# A nanobody against a putative bacterial pterin-4-alpha-carbinolamine dehydratase

The surface this nanobody covers takes in a loop near the target's N-terminus, the edge of a beta strand, the face of a helix and the C-terminal end of the chain. The target is a putative pterin-4-alpha-carbinolamine dehydratase from bacteria. All structures and binding effects described here come from computational prediction, not from experiment.

Target sequence: MQLTEEQINELLRGHPDWARNGDGIERTFEFGSFVAAFGFMSSVALISENLFHHPEWRNVYGTVQIRITDHDAGGISTNDLAWIERVDALL

Starting nanobody: QVQLVETGGGLVQAGGSLRLSCAASGSTFSIRRMGWFRQAPGKEREFVATITSIFDVLYYADSVKGRFTISRDNGKNMVYLQMHSLKPEDTAIYYCAAALSGISNRVEDMDYWGQGTQVTVSS

Computed backbone of the complex, before any changes:
């Protein structure tokens, strides 16, 4: 279900390291090693498959860029919120 | 229940280096984020760098990227801030902080604070 603008603002207030960019929410993670980055990505992959909601992402060494969006909802959705909540709980 | 003790502050010339250390004691198992904040005279306390406890996710303020490095000693509940290329504007009291949540690096979201260590960078 698509979130209202007010709901999106509340989501970002509770998850302040994430930022809106258009119809998605993005975050860049920095790690001191590739192994740490890949370990984090593996945990995110398991979460994503459990929720059947998958990010766009790019990894170069210790940098992981992630974007989550919901093309089926036509905007930022309750699925994106659920995904962000699970990923931030890893931290 | 968590106590944080900073060491390593001091007076250094511009371009110089310092290493700050923070020792955590008490109920440290619950800590999810640790790091450094600073407060210059007449200014608000600001984020400098943090590291998370499970995956060691690193965060740096733009003003210190490339000059400061945060790290952790897994066996000692220690967090370090290696500062290079110090500038007069880095002069501040540096505070170690810890949070029970890894979600945010905002000042208002930190749960425990050290007493601070002075870093003075002379020109």
């Amino acid at each position: 279900m698509q979130l209202t603008e007010e709901q999106i603002n509340e989501l970002l207030r509770g998850h302040p390291d994430w930022a809106r960019n258009g119809d998605g929410i993005e975050r860049t993670f920095e790690f001191g090693s590739f192994v740490a980055a890949f370990g984090f990505m593996s945990s995110v992959a398991l979460i994503s498959e459990n929720l059947f909601h998958h990010p766009e992402w790019r990894n170069v060494y210790g940098t992981v860029q992630i974007r989550i969006t919901d093309h089926d909802a036509g905007g930022i959705s309750t699925n994106d919120l659920a995904w962000i909540e699970r990923v931030d709980a890893l931290l | 229940q968590v106590q944080l003790v900073e060491t390593g502050g001091g007076l250094v010339q511009a371009g110089g280096s310092l290493r700050l250390s923070c020792a955590a004691s008490g109920s440290t198992f619950s800590i999810r984020r640790m790091g450094w904040f600073r407060q210059a005279p007449g200014k608000e306390r600001e984020f400098v760098a943090t590291i998370t406890s499970i995956f060691d996710v690193l965060y740096y303020a733009d003003s210190v990227k490339g000059r400061f490095t945060i790290s952790r000693d897994n066996g000692k509940n220690m967090v370090y801030l290696q500062m290079h290329s110090l500038k007069p504007e880095d002069t501040a009291i540096y505070y170690c902080a810890a949070a029970l949540s890894g979600i945010s690096n905002r000042v208002e979201d930190m749960d425990y604070w050290g007493q601070g260590t002075q870093v003075t960078v002379s020109s």

Numbering is sequential along each chain, with no antibody scheme applied. At the start, the binder's Arg32 in CDR1 hydrogen-bonds to the backbone of target Ala89 and Leu91, while Arg33 forms a salt bridge with target Asp17, close to the like charge of Arg27. In CDR2, Phe55, Val57, Leu58 and Tyr59 cover the helix, the strand and neighbouring loops. CDR3 reaches target Arg13, Pro16 and Asp88. Each design is built on, and compared with, the best design so far.

## Design 1: R106E

R106E, in CDR3, is predicted to impair binding. The binder's Arg106 hydrogen-bonds to the backbone of target Arg13 and rests on Pro16. Glutamate cannot donate that bond, which may be part of the cost, but the complex is too uncertain to read new contacts. Arg106 stays.

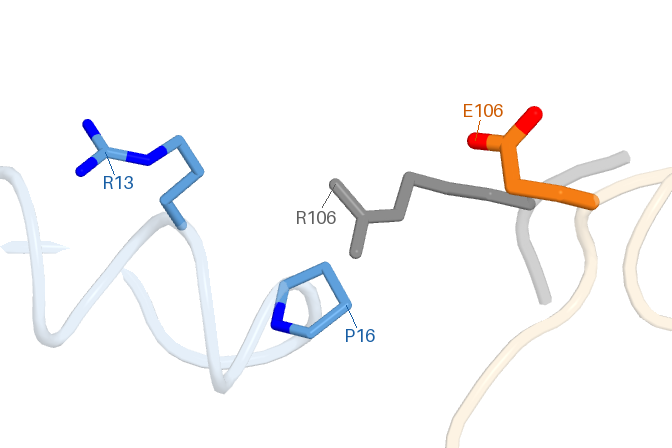
R106E beside target Arg13 and Pro16, with the old side chain gray, the new one orange and target residues blue. These views use one predicted model apiece and draw its polar contacts as dashes; the text follows the consensus of the predictions, so the two can differ.

## Design 2: I54R

I54R, in CDR2, is expected to enhance affinity. Ile54 only grazes target Leu90 and Leu91, whereas arginine lies against Leu91, and the binder's Phe55 shifts from Leu90 to Phe31. The longer side chain probably gives better reach, and its charge may suit the end of the target chain. This becomes the best design so far.

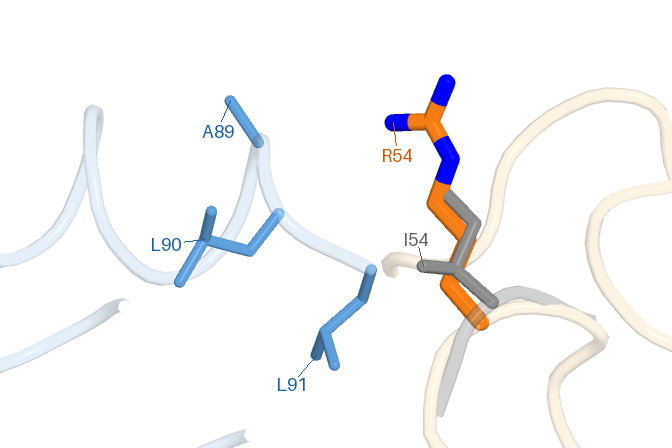
I54R with target Ala89, Leu90 and Leu91.

## Design 3: R106W

With R106W, the prediction is impaired binding. Tryptophan keeps the contact with target Pro16 but loses the hydrogen bond to Arg13. The binder's Ile103 moves from Asp88 to Pro16, and Phe55 leaves Phe31. As with glutamate, losing the backbone bond is a plausible cause, and the substitution is dropped.

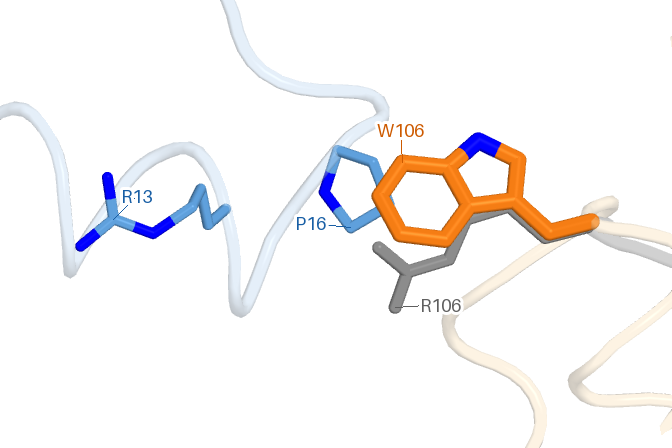
R106W with target Arg13 and Pro16.

## Design 4: R32L

R32L, in CDR1, is expected to reduce affinity sharply. Arg32 hydrogen-bonds to the backbone of target Ala89, at the end of a helix, where exposed carbonyls suit a positively charged donor. Leucine offers neither charge nor donor, and no reliable binding mode emerges. Arg32 is retained as a likely anchor.

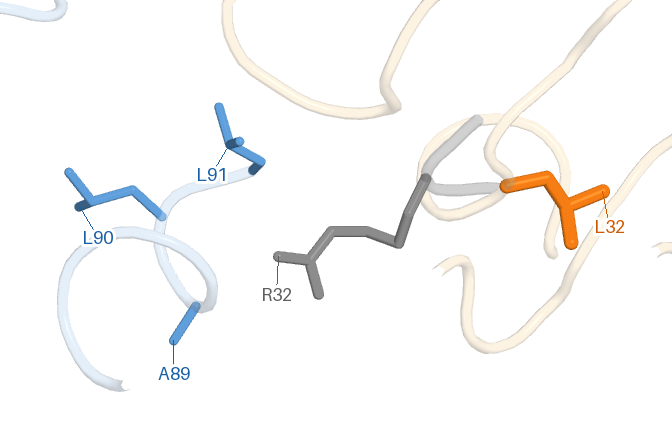
R32L with target Ala89, Leu90 and Leu91.

## Design 5: G102S/I103V/R106K

The CDR3 combination G102S/I103V/R106K is predicted to impair binding. Ser102 settles against target Leu91, which glycine only brushed, and Val103 contacts Pro16 instead of Asp88. Lys106 keeps the charge but neither of arginine's contacts. Elsewhere the binder's Phe55 regains Leu90 and Tyr59 stops packing against Arg27. The cost cannot be assigned to one substitution, and none is kept.

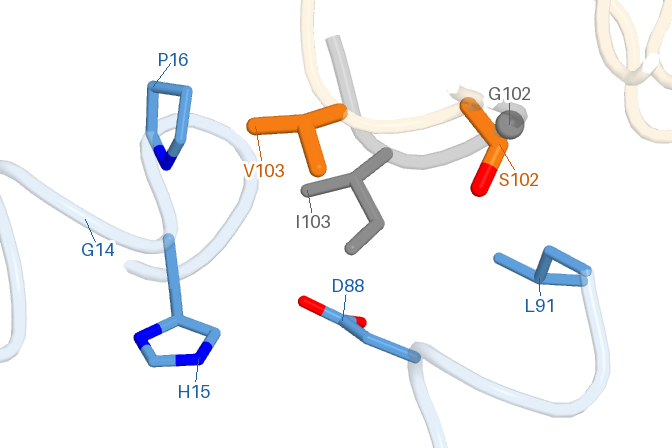
I103V and G102S with target Gly14, His15, Pro16, Asp88 and Leu91.

## Design 6: F55Y/L58P

F55Y/L58P, both in CDR2, is expected to reduce affinity greatly. Phe55 sits on target Phe31, Gly39 and Phe40, while Leu58 lies against Glu30 and Phe31 and pairs its backbone with that of Glu30. The variant has no dependable pose. Proline lacks an amide hydrogen and could disrupt the strand pairing, though this design cannot separate the two substitutions. Both are discarded.

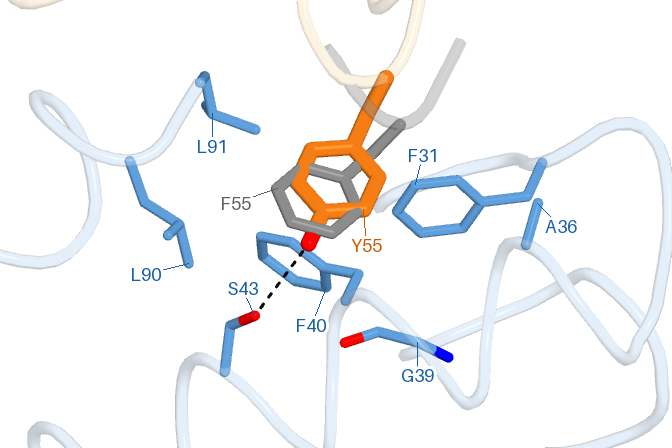
F55Y with target Phe31, Ala36, Gly39, Phe40, Ser43, Leu90 and Leu91.

## Design 7: S53R/I103L/S104G

S53R/I103L/S104G is predicted to improve binding. In CDR3, Leu103 spans target Pro16 and Asp88, where isoleucine reached only Asp88. Gly104 forms a backbone hydrogen bond to Asp17, in place of serine's glancing contact with Pro16. Position 53 in CDR2 has no stable contact either way. The binder's Phe55 trades Phe31 for Leu90, and Tyr59 lets go of Asp17. A closer CDR3 fit is a reasonable explanation, though the credit is shared, and all three are carried forward.

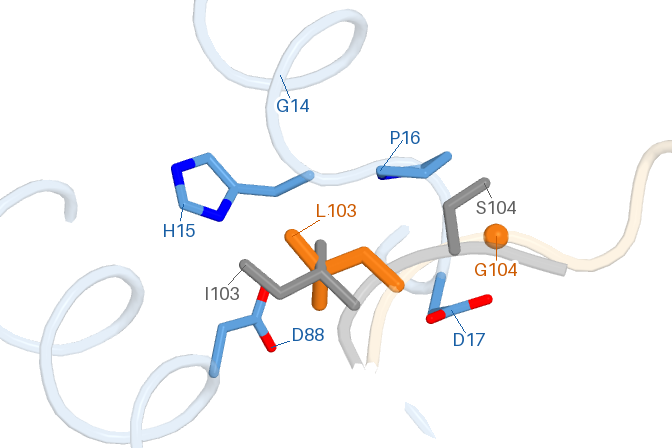
I103L and S104G with target Gly14, His15, Pro16, Asp17 and Asp88.

## Design 8: Y59S

Y59S, in CDR2, is expected to enhance affinity. By now Tyr59 has no persistent contact with the target, and serine makes none either, so the contacts do not explain the gain. Ser59 joins the best design so far.

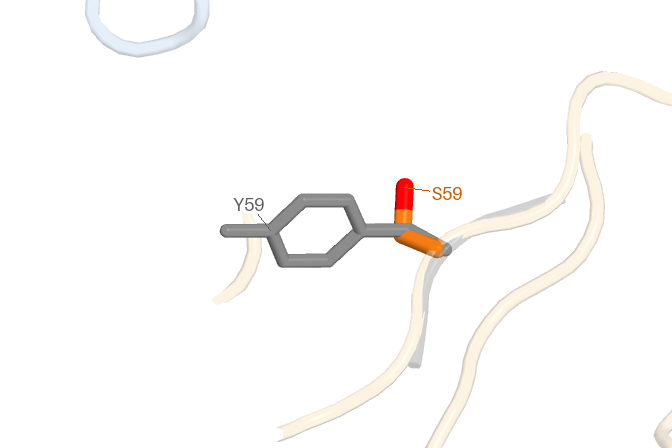
Y59S, with no target residue near enough to be drawn.

## Design 9: G104T

For G104T, the model predicts impaired binding. Threonine leans on target Pro16 but loses glycine's backbone hydrogen bond to Asp17, and a new contact between the binder's Arg54 and Leu90 does not compensate. A side chain here may keep the loop from approaching Asp17. Gly104 stays.

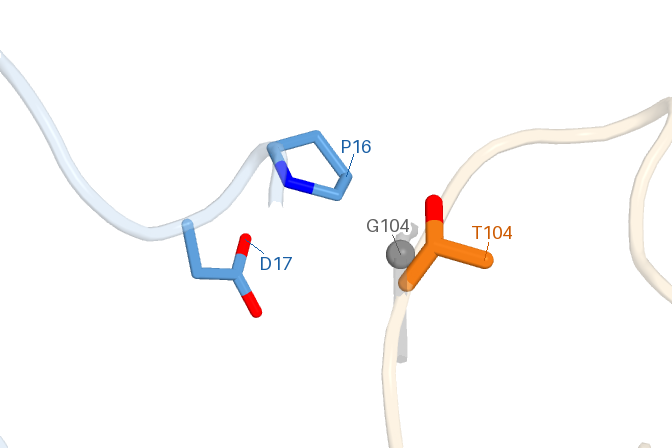
G104T with target Pro16 and Asp17.

## Design 10: R33H/D56A

R33H/D56A is expected to reduce affinity. His33 loses arginine's salt bridge with target Asp17, while position 56 only skims Glu30, Phe31 and Gly32 before and after. The binder's Arg54 gains packing and a hydrogen bond at Leu90, and Phe55 reaches Ser43, but Leu103 leaves Asp88 and Gly104 loses its bond to Asp17. The loosened hold on Asp17 is the likeliest cause, although neither substitution is isolated. The pair is rejected.

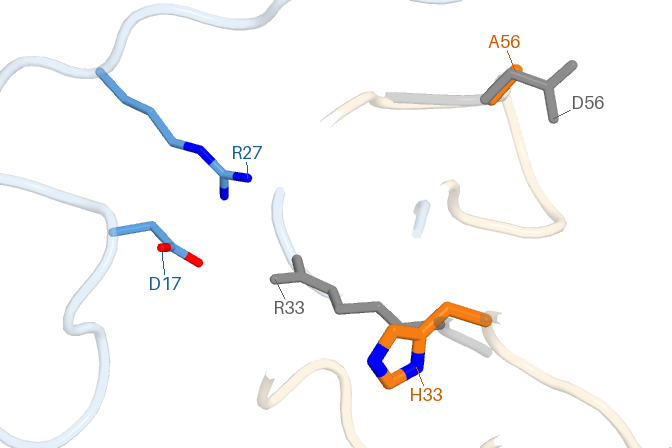
D56A and R33H with target Asp17 and Arg27.

## Design 11: F55Y

F55Y alone is predicted to leave binding essentially unchanged. Tyrosine keeps phenylalanine's contacts with target Gly39, Phe40 and Leu90 and adds a hydrogen bond to Ser43, which perhaps only repays the cost of taking its hydroxyl out of water. This tolerance points to proline as the problem in design 6, albeit on an earlier background. Phe55 remains.

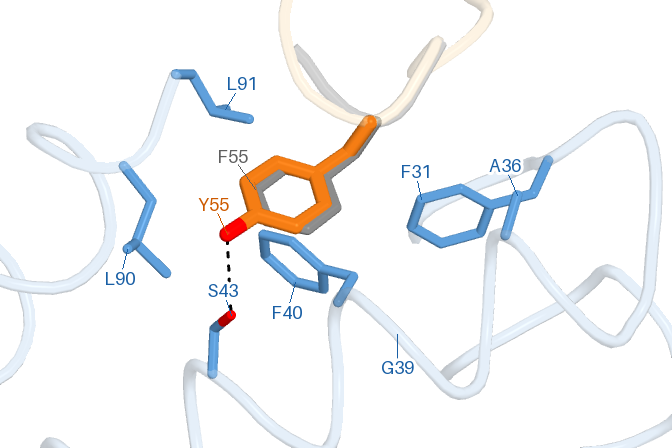
F55Y with target Phe31, Ala36, Gly39, Phe40, Ser43, Leu90 and Leu91.

## Design 12: D56N/A99S

D56N/A99S is predicted to improve binding. Asn56 in CDR2, like the aspartate, hardly meets target Glu30 and Phe31, and position 99 in CDR3 has no stable contact either way. The gains appear elsewhere: the binder's Arg32 hydrogen-bonds to the backbone of Asp88 and Ala89, and Thr52 packs against Leu91. Indirect settling of the loops may be responsible. Removing a negative charge near Glu30 could help too, although Ala56 did so without rescuing design 10. Both substitutions are kept.

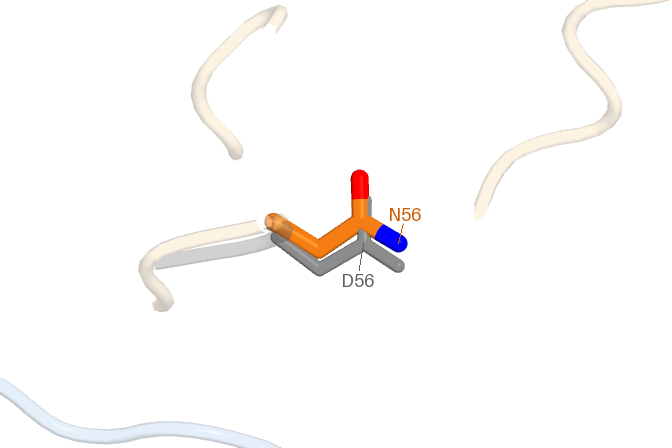
D56N, with no target residue within drawing range.

## Design 13: G104N

A large drop in affinity is expected from G104N. Like threonine, asparagine contacts target Pro16 and gives up the backbone bond to Asp17. The disturbance spreads, with the binder's Arg32 losing its bond to Asp88, Arg54 its backbone pairing with Leu91, and Phe55 its packing on Leu91. This suggests a shift across the interface, and glycine is retained.

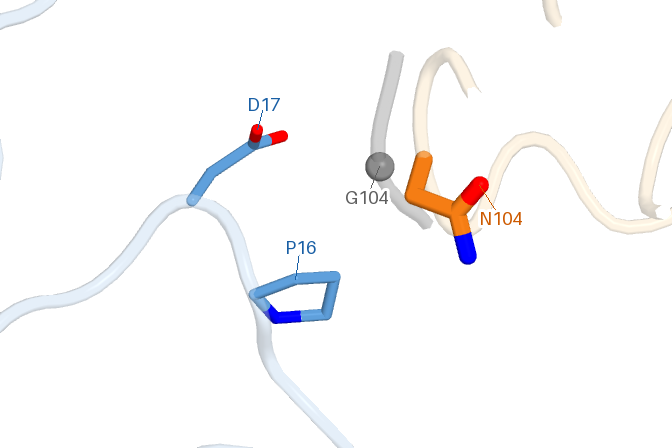
G104N with target Pro16 and Asp17.

## Design 14: R33K/L58Y/G104D

R33K/L58Y/G104D is predicted to impair binding severely. Lys33 scarcely reaches target Asp17, and Asp104 rests on Pro16, replacing the backbone bond to Asp17 with a nearby like charge. Tyr58 preserves leucine's contacts, including the pairing with Glu30, and adds Gly32. The binder's Val57 also leaves Leu91, and Leu103 leaves Asp88. Losing the grip on Asp17 probably dominates, but the effects are not separable, and nothing is carried forward.

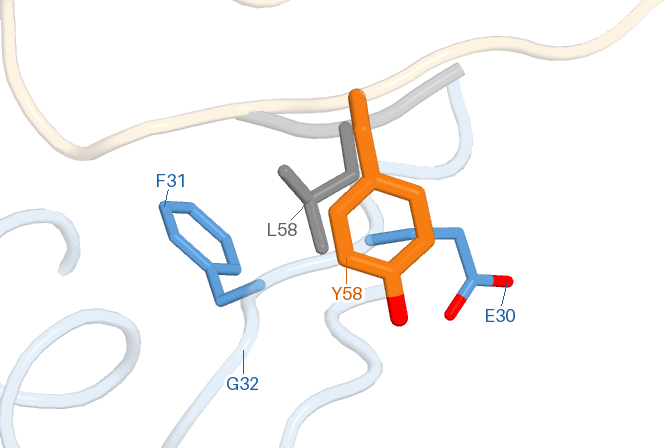
L58Y with target Glu30, Phe31 and Gly32.

## Design 15: G102I/R106Y

G102I/R106Y is expected to reduce affinity substantially. Gly102 only brushes target Asp17, whereas isoleucine presses against Asp88 and Leu91. Arg106 now makes just a marginal contact with Pro16, and tyrosine makes no lasting one. The binder's Arg32 and Leu103 both lose Asp88, and Phe55 loses Leu91. Ile102 may be crowding them out, though a contribution from Tyr106 cannot be excluded. The pair is dropped.

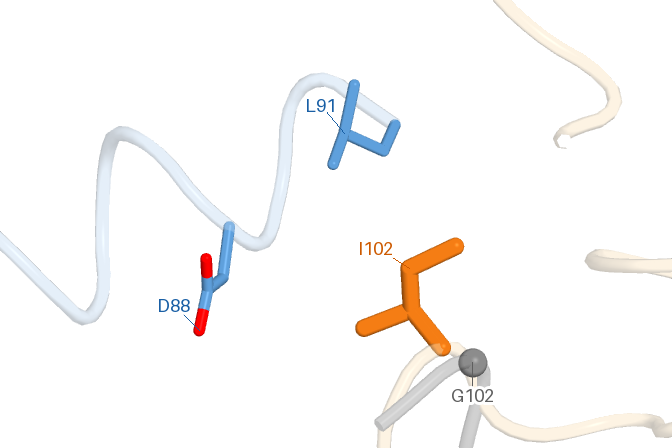
G102I with target Asp88 and Leu91.

## Design 16: G104S

G104S, which restores the starting residue, is predicted to impair binding. Serine touches target Pro16 but loses the backbone bond to Asp17, and the binder's Leu103 slips off Asp88. Even a small side chain thus seems to obstruct the approach to Asp17, which supports a role for glycine in design 7. Gly104 stays.

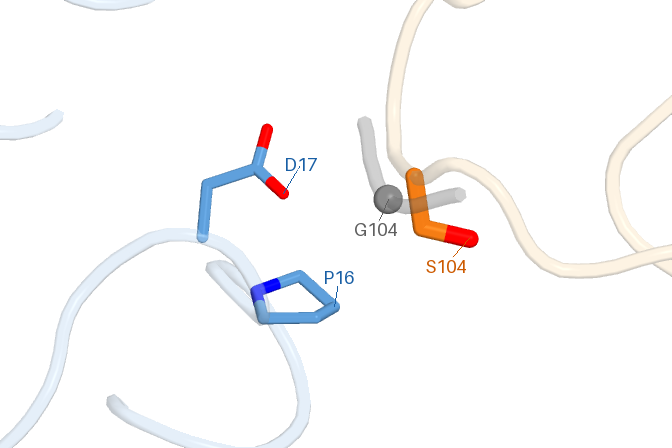
G104S with target Pro16 and Asp17.

## Design 17: R33D/R53S/R106S

R33D/R53S/R106S is expected to reduce affinity markedly. Arg53 and Arg106 only graze target Leu91 and Pro16, respectively, but Arg33 supplies the salt bridge to Asp17, which aspartate would turn into repulsion. That is a plausible cause, although three arginines go at once and the pose is too uncertain to inspect. All three arginines are retained.

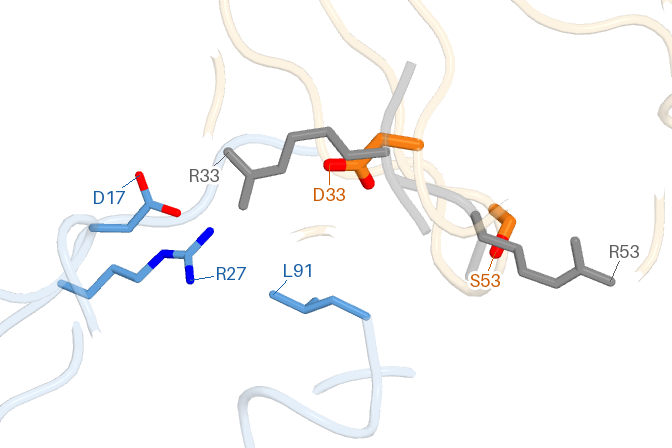
R33D and R53S with target Asp17, Arg27 and Leu91.

## Design 18: F55N

F55N is predicted to impair binding strongly. Phe55 covers target Phe31, Gly39, Phe40 and Leu91, and asparagine keeps only Phe40 and Leu91. The binder's Arg54 also loses its hydrogen bond to Leu90, and Val57 its contact with Leu91. Since tyrosine is tolerated, this greasy patch appears to need a broad ring that a small polar amide cannot replace. Phe55 stays.

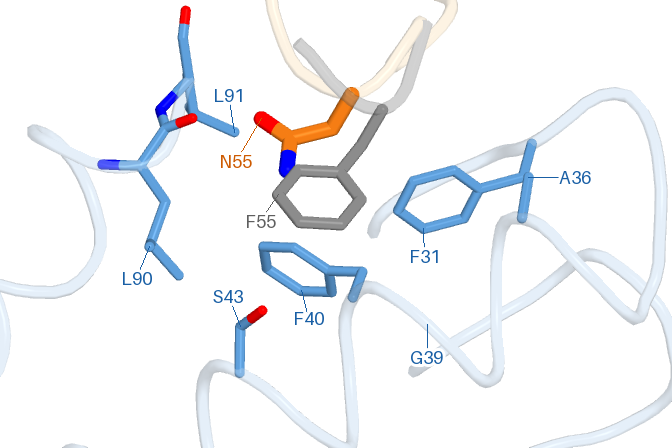
F55N with target Phe31, Ala36, Gly39, Phe40, Ser43, Leu90 and Leu91.

## Design 19: R32W/L58T/R106I

With R32W/L58T/R106I, affinity is expected to fall steeply. Arg32 bonds to the backbone of target Asp88 and Ala89, Leu58 pairs with Glu30 and lies against Phe31, and Arg106 skims Pro16. No trustworthy pose remains after the change. The result echoes R32L, suggesting that hydrophobic bulk cannot replace Arg32, but the other substitutions may contribute. None is kept.

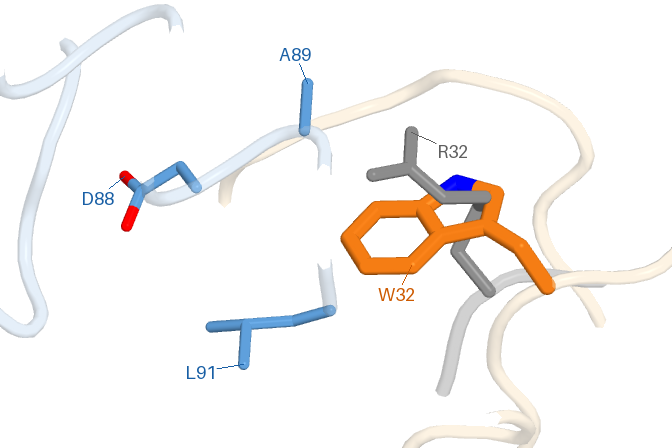
R32W with target Asp88, Ala89 and Leu91.

## The best design and what the target wants

The best overall is design 12, carrying S53R/I54R/D56N/Y59S/A99S/I103L/S104G. Its interface is modelled with confidence, and it is predicted to bind far better than the starting nanobody.

Final sequence: QVQLVETGGGLVQAGGSLRLSCAASGSTFSIRRMGWFRQAPGKEREFVATITRRFNVLSYADSVKGRFTISRDNGKNMVYLQMHSLKPEDTAIYYCAASLSGLGNRVEDMDYWGQGTQVTVSS

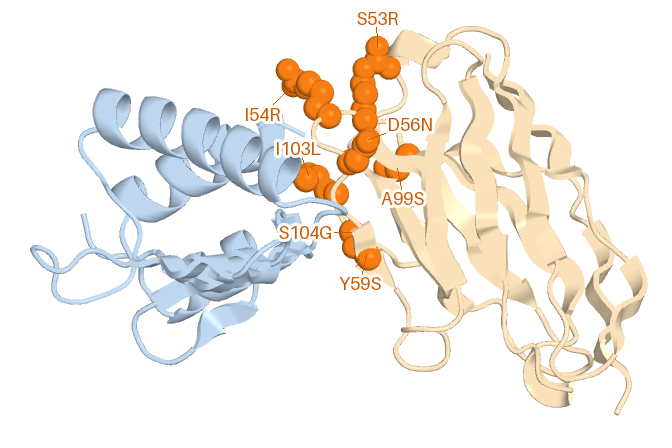
The final complex, with the target pale blue, the binder pale orange and side chains that differ from the start as orange spheres.

At the target's C-terminus, the predictions favor long, positively charged hydrogen-bond donors. The binder's Arg32 engages the backbone of Asp88 and Ala89, while Arg54 bonds to the backbone from Ala89 to Leu91 and packs against both terminal leucines, with Thr52 also meeting Leu91.

On the hydrophobic patch of target Phe31, Gly39, Phe40 and Leu91, they favor an aromatic ring at binder position 55, either phenylalanine or tyrosine. Beside it, Val57 covers Phe29, Phe31 and Leu91, and Leu58 supplies a backbone that pairs with Glu30.

Around target Asp17, they favor arginine at binder position 33 for the salt bridge and glycine at 104 for the backbone bond, with Leu103 spanning Pro16 and Asp88. Arg106 is preferred early on but ends up peripheral, and the favored residues at 53, 56, 59 and 99 have little direct contact to explain them.

The predictions argue most clearly against a hydrophobic residue at binder position 32, a small polar one at 55, and every side chain tried at 104. On the less certain evidence of combined substitutions, they also disfavor replacing Arg33, putting proline at 58 and adding bulk at 102.